Designing a nanobody against a DUF4177 domain-containing protein

The target is a DUF4177 domain-containing protein from Chloroflexota, and the sequence used here may be just one domain of it. The site combines a beta strand with a helical surface rich in charged side chains. Nothing here is measured in a laboratory: both the structures and the verdict on each edit come from computation.

Target sequence: MQKWEYTWVYIPMVSGKGNLPEQLNMKLETGKRHWDVVEKHGREGWEMVSVTADTVSSGTKGLLYTFKRQL

Starting nanobody: QVQLQESGGGLVQAGGSLRLSCAASRSISSIFYVNWYRQPPGMQRELVATIADDGRTYYADSVKGRFTISRDRARNTVYLQMNSLKPEDTGVYYCNALGILRPGSVAEDYWGQGTQVTVSS

Predicted complex (target, then binder):
Amino acid sequence: MQKWEYTWVYIPMVSGKGNLPEQLNMKLETGKRHWDVVEKHGREGWEMVSVTADTVSSGTKGLLYTFKRQL
Amino acid sequence: QVQLQESGGGLVQAGGSLRLSCAASRSISSIFYVNWYRQPPGMQRELVATIADDGRTYYADSVKGRFTISRDRARNTVYLQMNSLKPEDTGVYYCNALGILRPGSVAEDYWGQGTQVTVSS
């Protein structure tokens, strides 16, 4: 029977609002954060199992990434 | 509490060089990327350089060819080599990293308190 090891990372959404340049920087940094986290896990042998949004009435607070790899 | 610590700032003549260092006060399980930002007097903070875990780099146009970001994995330290410095490079330089303290945790931004770089004409 194949056994699995699991891990996770929670990535909070970058908070704060400002003028347009700050809003643009937030969007760019957010994409980079998620991409770099996923790519590093992939290089370390992890397969992404799920991405779950941590959503409340005021919006999404962050994303939970769950990974597995063979033991 | 984990904090980043910058060093290597100071006063230098135009055309000179400085090397900034960024190290964590305690171990971090994984670092996904490290940025250098700068804040010139009376201006907004701006991204200067980035190094990702796989070694890819990014530079702002204003510093390309003059600044080099690098990582010493053995010392867990990131450097910013600044050559051909200009008065416009004057400001407070901050390092910033995205990382996790242990497997299965929240990814957090870590910041240093900044180091002053002053380039005299």
């Amino acid at each position: 029977m194949q056994k699995w090891e699991y891990t996770w990372v929670y990535i909070p959404m970058v908070s704060g609002k400002g003028n347009l340049p700050e809003q643009l920087n937030m969007k760019l940094e957010t994409g980079k954060r998620h991409w770099d986290v996923v790519e590093k896990h992939g290089r370390e042998g992890w397969e992404m199992v799920s991405v779950t949004a941590d959503t409340v009435s005021s919006g999404t607070k962050g994303l939970l990434y769950t990974f597995k790899r063979q033991l | 509490q984990v904090q980043l610590q910058e060093s290597g700032g100071g006063l230098v003549q135009a055309g000179g060089s400085l090397r900034l260092s960024c190290a964590a006060s305690r171990s971090i399980s994984s670092i996904f990327y490290v940025n250098w930002y700068r804040q010139p007097p009376g201006m907004q903070r701006e991204l200067v350089a980035t190094i990702a875990d796989d070694g890819r780099t990014y530079y702002a146009d204003s510093v390309k060819g003059r600044f080099t970001i690098s990582r010493d994995r053995a010392r867990n330290t990131v450097y910013l080599q600044m050559n051909s410095l200009k008065p416009e490079d004057t400001g407070v330089y901050y390092c910033n990293a995205l990382g996790i303290l242990r497997p299965g945790s929240v990814a957090e931004d870590y910041w240093g308190q900044g180091t002053q770089v002053t380039v005299s004409s």

Residues are numbered sequentially along each chain, without an antibody numbering scheme. The binder's CDR1 and CDR2 loops face the helical surface, while CDR3 runs along the target strand from Thr7 to Pro12 and also reaches target Arg33. Each trial edits the template, meaning the best design so far, and is compared with it.

In trial 1, what follows from Tyr33Phe and Ser105Arg? Binder Tyr33, in CDR1, rests against target Arg33 and Asp36, and Ser105, in CDR3, shares a backbone hydrogen bond with target Tyr10.

Result: Predicted binding is much weaker, and the template stays. The variant cannot be placed reliably on the target, so its contacts offer no explanation.

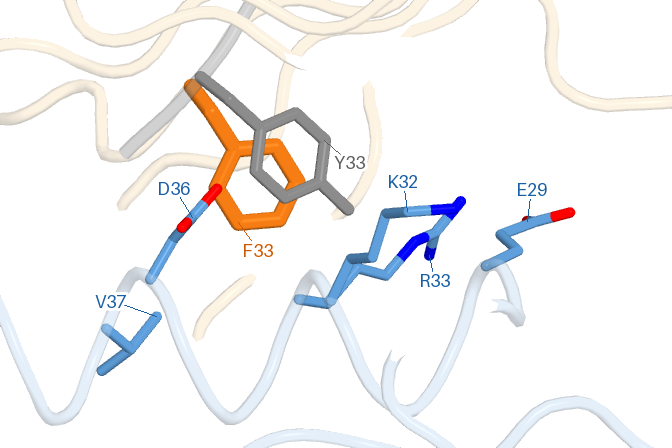
Tyr33Phe is shown with the old side chain in gray, the new one in orange, and target Glu29, Lys32, Arg33, Asp36 and Val37 in blue. In every panel, a dashed line is a polar contact in that particular model; the description keeps to bonds found in a majority of the models.

Trial 2 pairs Phe32Gly with Ser105Asp. Binder Phe32, in CDR1, lies against target Val37, Lys40 and His41, while Ser105 bonds to the backbone of target Tyr10. How does the complex respond?

Result: The pair is predicted to destabilize the complex and is dropped. The binding position becomes uncertain. Losing the aromatic ring plausibly costs packing, though either edit could be responsible.

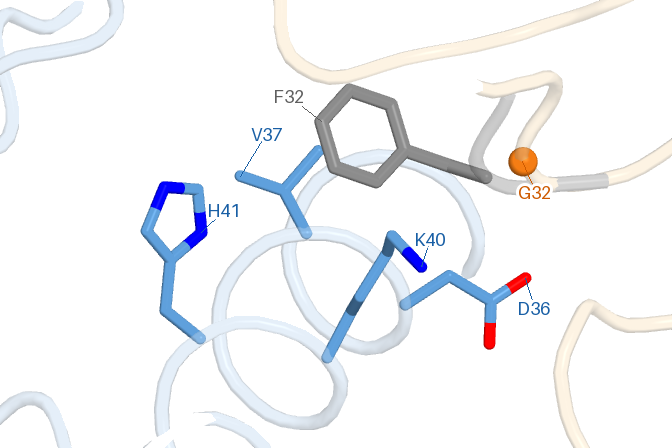
Phe32Gly is laid onto the template's pose beside target Asp36, Val37, Lys40 and His41.

What do Ile31Phe and Asp54Asn do in trial 3? Binder Ile31, in CDR1, only grazes target Lys40, and Asp54, in CDR2, lies against target Arg43 in a salt bridge.

Result: Predicted binding is stronger, and both edits enter the template. Phe31 still only grazes Lys40. Asn54 gives up the salt bridge but contacts target Glu39 as well as Arg43, and binder Ser29 gains a backbone hydrogen bond to Lys40. A neutral amide may sit more comfortably than an acid beside Glu39, although the two edits cannot be separated.

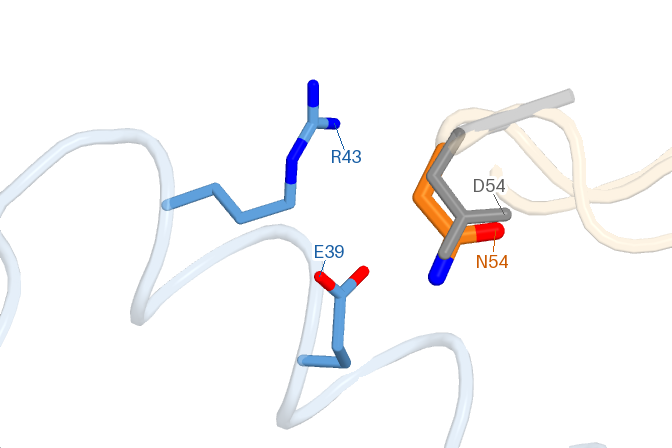
Asp54Asn appears with target Glu39 and Arg43.

Trial 4 makes Gly104Arg in CDR3, where the glycine's backbone hydrogen-bonds to target Thr7 and Trp8. What does adding a side chain do?

Result: It is expected to reduce affinity greatly, so glycine stays. No dependable binding arrangement emerges. Pairing with the target strand may require glycine's small size or its unusual backbone freedom.

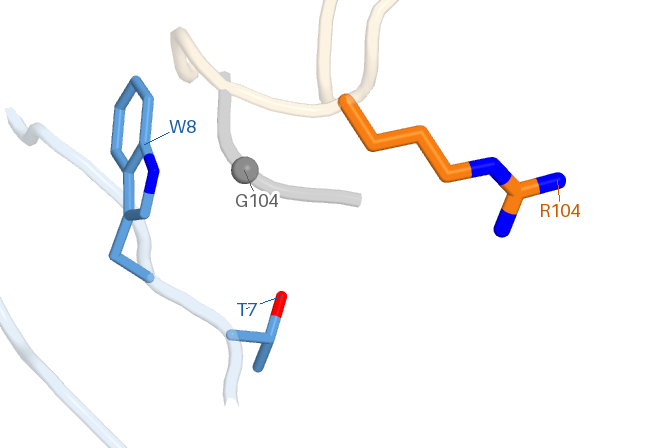
Gly104Arg is overlaid on the template's pose near target Thr7 and Trp8.

In trial 5, how do Arg56Tyr and Ser105His fare? Binder Arg56, in CDR2, forms a salt bridge with target Asp36, and Ser105 pairs with the backbone of target Tyr10.

Result: Predicted binding is weaker, and neither edit is kept. The binder sits differently, with Tyr56 against target Leu28 and Thr30 and His105 lacking any consistent contact. The new packing apparently fails to repay the lost salt bridge and backbone bond.

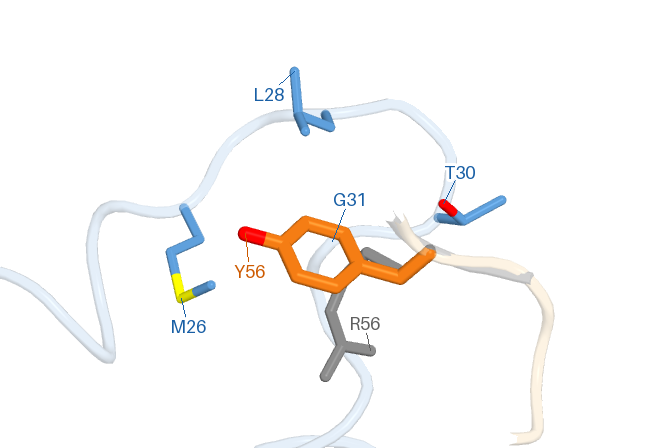
Arg56Tyr is shown with the old binder laid onto the new pose, near target Met26, Leu28, Thr30 and Gly31.

Trial 6 tries Tyr33Pro and Ser105Asn. Binder Tyr33 contacts target Arg33 and Asp36, and Ser105 bonds to target Tyr10. Which way does the prediction move?

Result: The edits are predicted to destabilize the complex severely, leaving the template unchanged. The variant has no trustworthy placement. Proline may distort CDR1, but Ser105 has now changed in several weaker-predicted variants and is also a suspect.

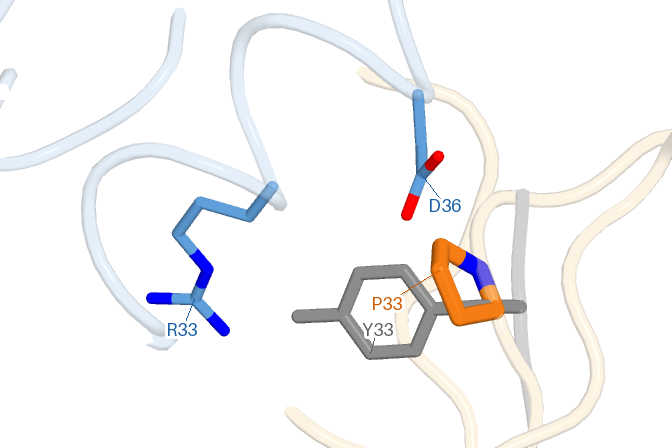
Tyr33Pro is superimposed on the template's pose beside target Arg33 and Asp36.

What comes of Tyr33Phe and Leu98Phe in trial 7? Binder Tyr33 and Leu98, the latter in CDR3, both lean on target Arg33, and Tyr33 also meets target Asp36.

Result: The pair is expected to enhance affinity and joins the template. Both phenylalanines keep their predecessors' partners. Aromatic rings can lie along arginine's long chain and flat charged group, which may explain the gain, though neither edit earns the credit alone. Since Phe33 is acceptable here, Ser105Arg becomes the likelier culprit in trial 1.

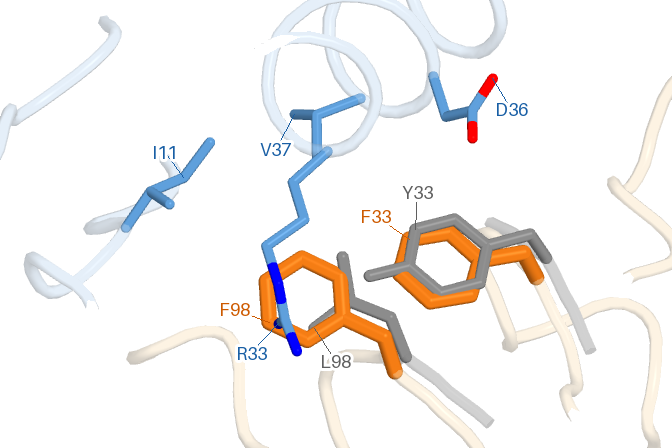
Tyr33Phe and Leu98Phe appear with target Ile11, Arg33, Asp36 and Val37.

Trial 8 brings Ala52Leu and Asn54Arg to CDR2. Binder Ala52 just brushes target Asp36, while Asn54 touches target Glu39 and Arg43. What do longer side chains do here?

Result: Predicted binding is weaker, and both are discarded. Leu52 presses against Asp36, binder Arg56 loses its salt bridge to that residue, and Arg54 puts a positive charge against Arg43. Crowding and charge repulsion are both plausible causes.

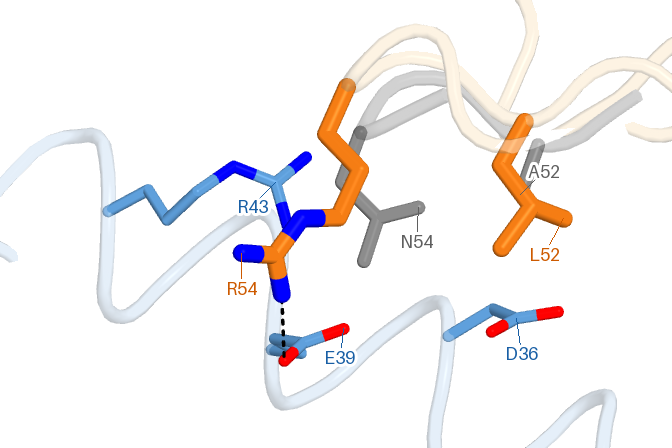
Asn54Arg and Ala52Leu are drawn with target Asp36, Glu39 and Arg43.

In trial 9, what is the effect of Phe32Val and Asp109Glu? Binder Phe32 covers target Val37, Lys40 and His41, and Asp109, in CDR3, makes a salt bridge with target Arg33.

Result: The pair is expected to reduce affinity sharply and is not kept. Val32 touches target Asp36 and Val37 but misses Lys40 and His41. Glu109 retains the bridge while approaching the like-charged target Glu29, with which binder framework residue Leu47 loses contact. Reduced packing and repulsion may both contribute.

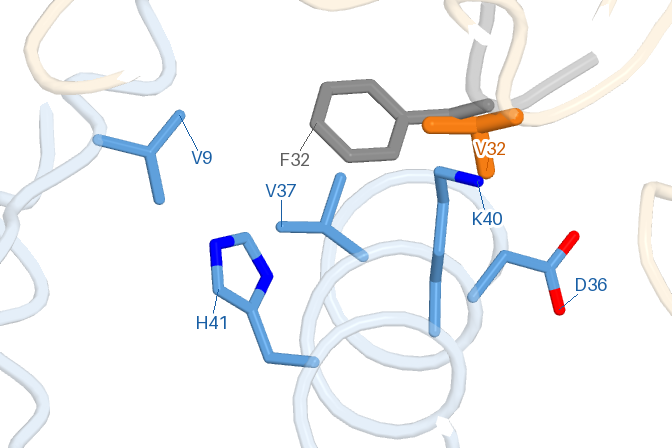
Phe32Val is shown among target Val9, Asp36, Val37, Lys40 and His41.

Trial 10 makes Phe32Ile alone. What happens when a branched hydrophobic side chain replaces the ring against target Val37, Lys40 and His41?

Result: Predicted binding is much weaker, so Phe32 remains. Ile32 reaches target Asp36, Val37 and Lys40, but not His41. Binder Ile100 gains contact with Val37, and binder Asp53 no longer sits near the like-charged target Glu44, yet these changes do not compensate. The single edit suggests that the ring's shape and reach matter beyond hydrophobicity.

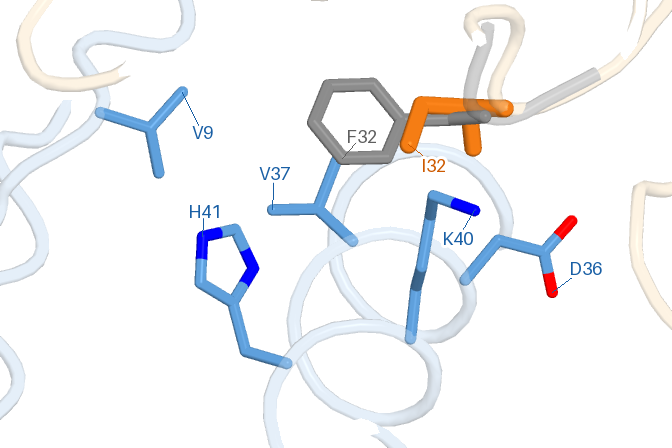
Phe32Ile is drawn with target Val9, Asp36, Val37, Lys40 and His41.

How do Phe32His and Val106Ile perform in trial 11? Binder Phe32 meets target Val37, Lys40 and His41, and Val106, in CDR3, sits against target Tyr10 and Pro12.

Result: They are predicted to destabilize the complex greatly and are set aside. The binder's placement is too uncertain to read contacts. Histidine's ring may be too small or polar, or the extra bulk at 106 may interfere.

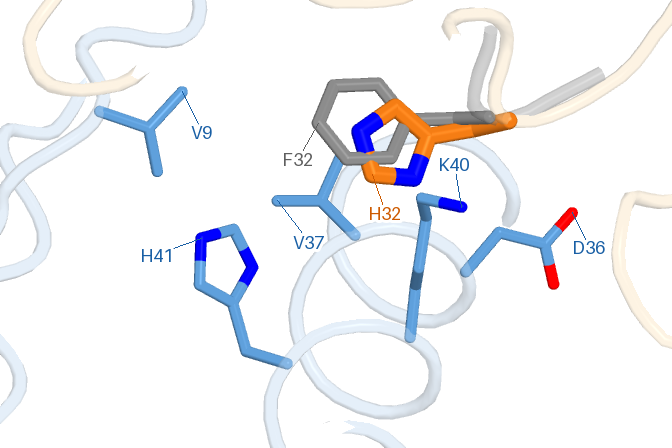
Phe32His appears beside target Val9, Asp36, Val37, Lys40 and His41.

Trial 12 combines Ser29Gly and Phe32Val in CDR1. Binder Ser29 has a backbone hydrogen bond to target Lys40, which Phe32 touches along with Val37 and His41. What is the outcome?

Result: Predicted binding is far weaker, and the template holds. Gly29 preserves the bond, but Val32 again reaches only target Asp36 and Val37, and binder Leu47 again loses target Glu29. The resemblance to trial 9 points toward valine, without isolating it.

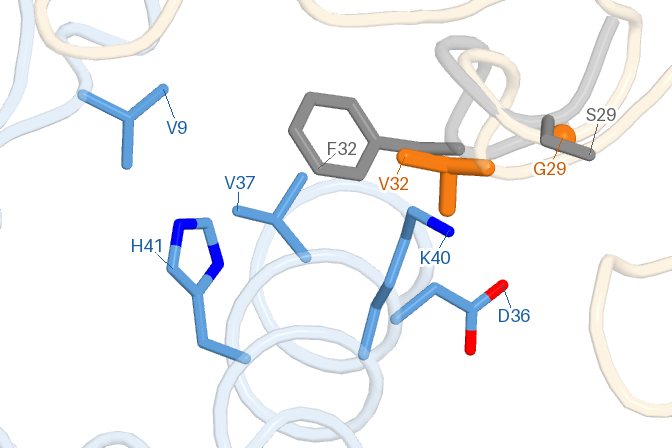
Phe32Val and Ser29Gly are shown with target Val9, Asp36, Val37, Lys40 and His41.

In trial 13, what does Tyr58Asn do? Binder Tyr58, in CDR2, has no consistent contact with the target.

Result: The edit is predicted to stabilize the complex and becomes part of the template. Asn58 has no lasting target partner either, so the contacts do not explain the gain.

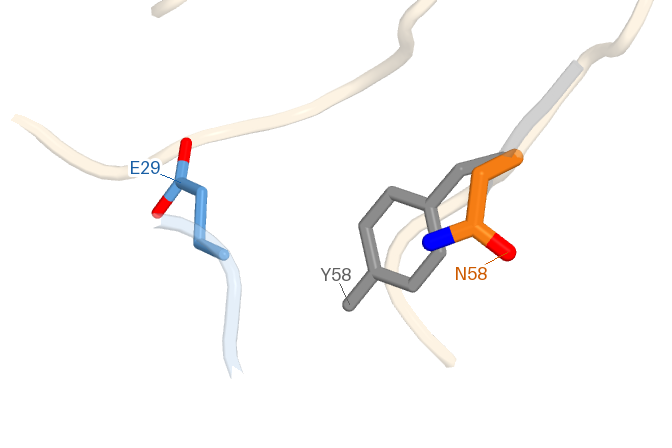
Tyr58Asn is drawn with target Glu29.

Trial 14 introduces Phe32Gly and Asp109Phe. Binder Phe32 now touches target Asp36 as well as Val37, Lys40 and His41, and Asp109 bridges to target Arg33. What follows from removing one ring and adding another?

Result: The edits are expected to reduce affinity greatly and are dropped. No reliable placement is found. Removing both the ring at 32 and the charge at 109 probably costs two anchors on the helical surface.

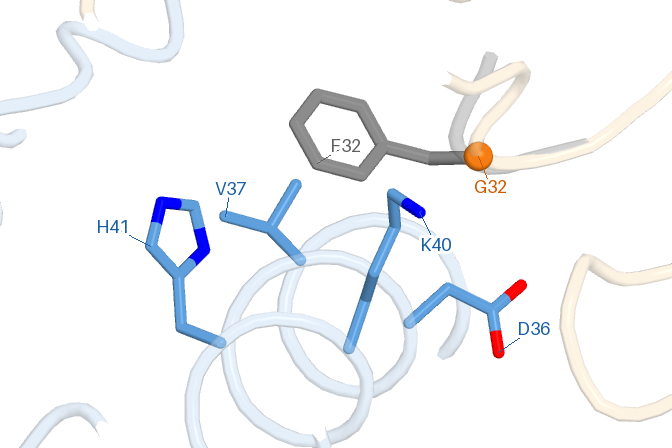
Phe32Gly is laid onto the template's pose with target Asp36, Val37, Lys40 and His41.

How does Ile100Val fare in trial 15? Binder Ile100, in CDR3, nestles against Val9 on the target strand.

Result: Predicted binding is weaker, and isoleucine stays. Val100, one carbon smaller, scarcely reaches Val9, which suggests that this hydrophobic contact needs the extra length.

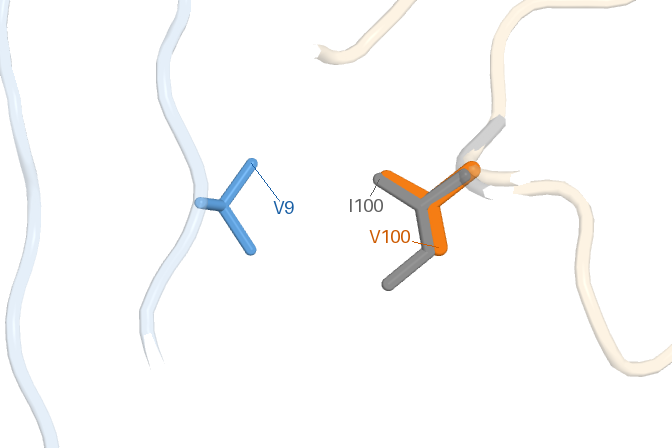
Ile100Val appears beside target Val9.

Trial 16 makes Arg56Tyr alone. What happens when tyrosine replaces the binder arginine that forms a salt bridge with target Asp36?

Result: The edit is predicted to destabilize the complex markedly, and arginine is retained. Tyr56 finds no stable partner, and binder Asn54 loses contact with target Glu39. The charge pair seems to help hold CDR2 against the target.

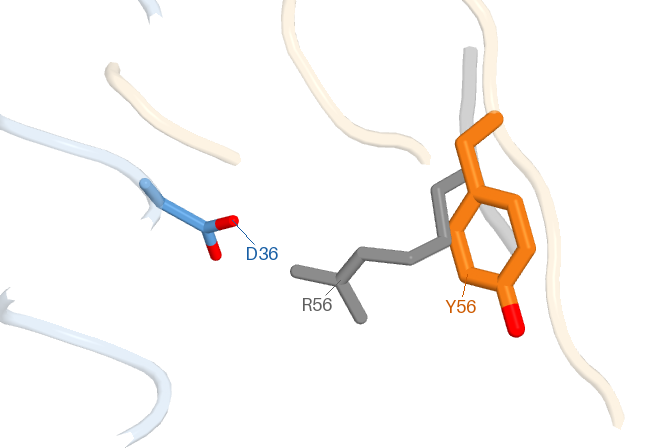
Arg56Tyr is shown with target Asp36.

The best design overall is the template from trial 13, carrying Ile31Phe, Tyr33Phe, Asp54Asn, Tyr58Asn and Leu98Phe. Its predicted binding is much stronger than the starting design's, and its interface is modelled with confidence.

Final nanobody: QVQLQESGGGLVQAGGSLRLSCAASRSISSFFFVNWYRQPPGMQRELVATIADNGRTNYADSVKGRFTISRDRARNTVYLQMNSLKPEDTGVYYCNAFGILRPGSVAEDYWGQGTQVTVSS

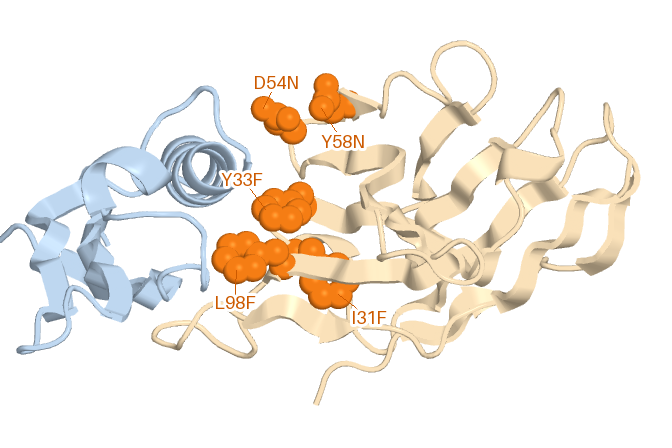
The whole final complex is shown with the target in pale blue, the binder in pale orange, and side chains that differ from the start as orange spheres.

Against the target's helical surface, the predictions favor aromatic packing surrounded by matched charges. Phenylalanine suits binder position 32, where it spans target Asp36, Val37, Lys40 and His41. Binder Phe33 and Phe98, favored as a pair, lie against target Arg33. Salt bridges join binder Arg56 to target Asp36, binder Asp109 to target Arg33, and the unedited binder Asp53 to target Lys40 and Arg43. Neutral Asn54 is favored together with Phe31, and Asn58 is favored for reasons the contacts leave open.

Along the target strand, the predictions favor keeping the backbone bonds of binder Gly104, Ser105 and Ala107, with hydrophobic Ile100 against target Val9 and Val106 against target Tyr10 and Pro12. Single edits argue against replacing the binder's ring at 32, losing the positive charge at 56, shortening 100 or putting a bulky side chain at 104. Paired edits add more tentative cautions: avoid substituting Ser105, placing proline at 33, crowding position 52, or bringing like charges close to target Arg43 and Glu29.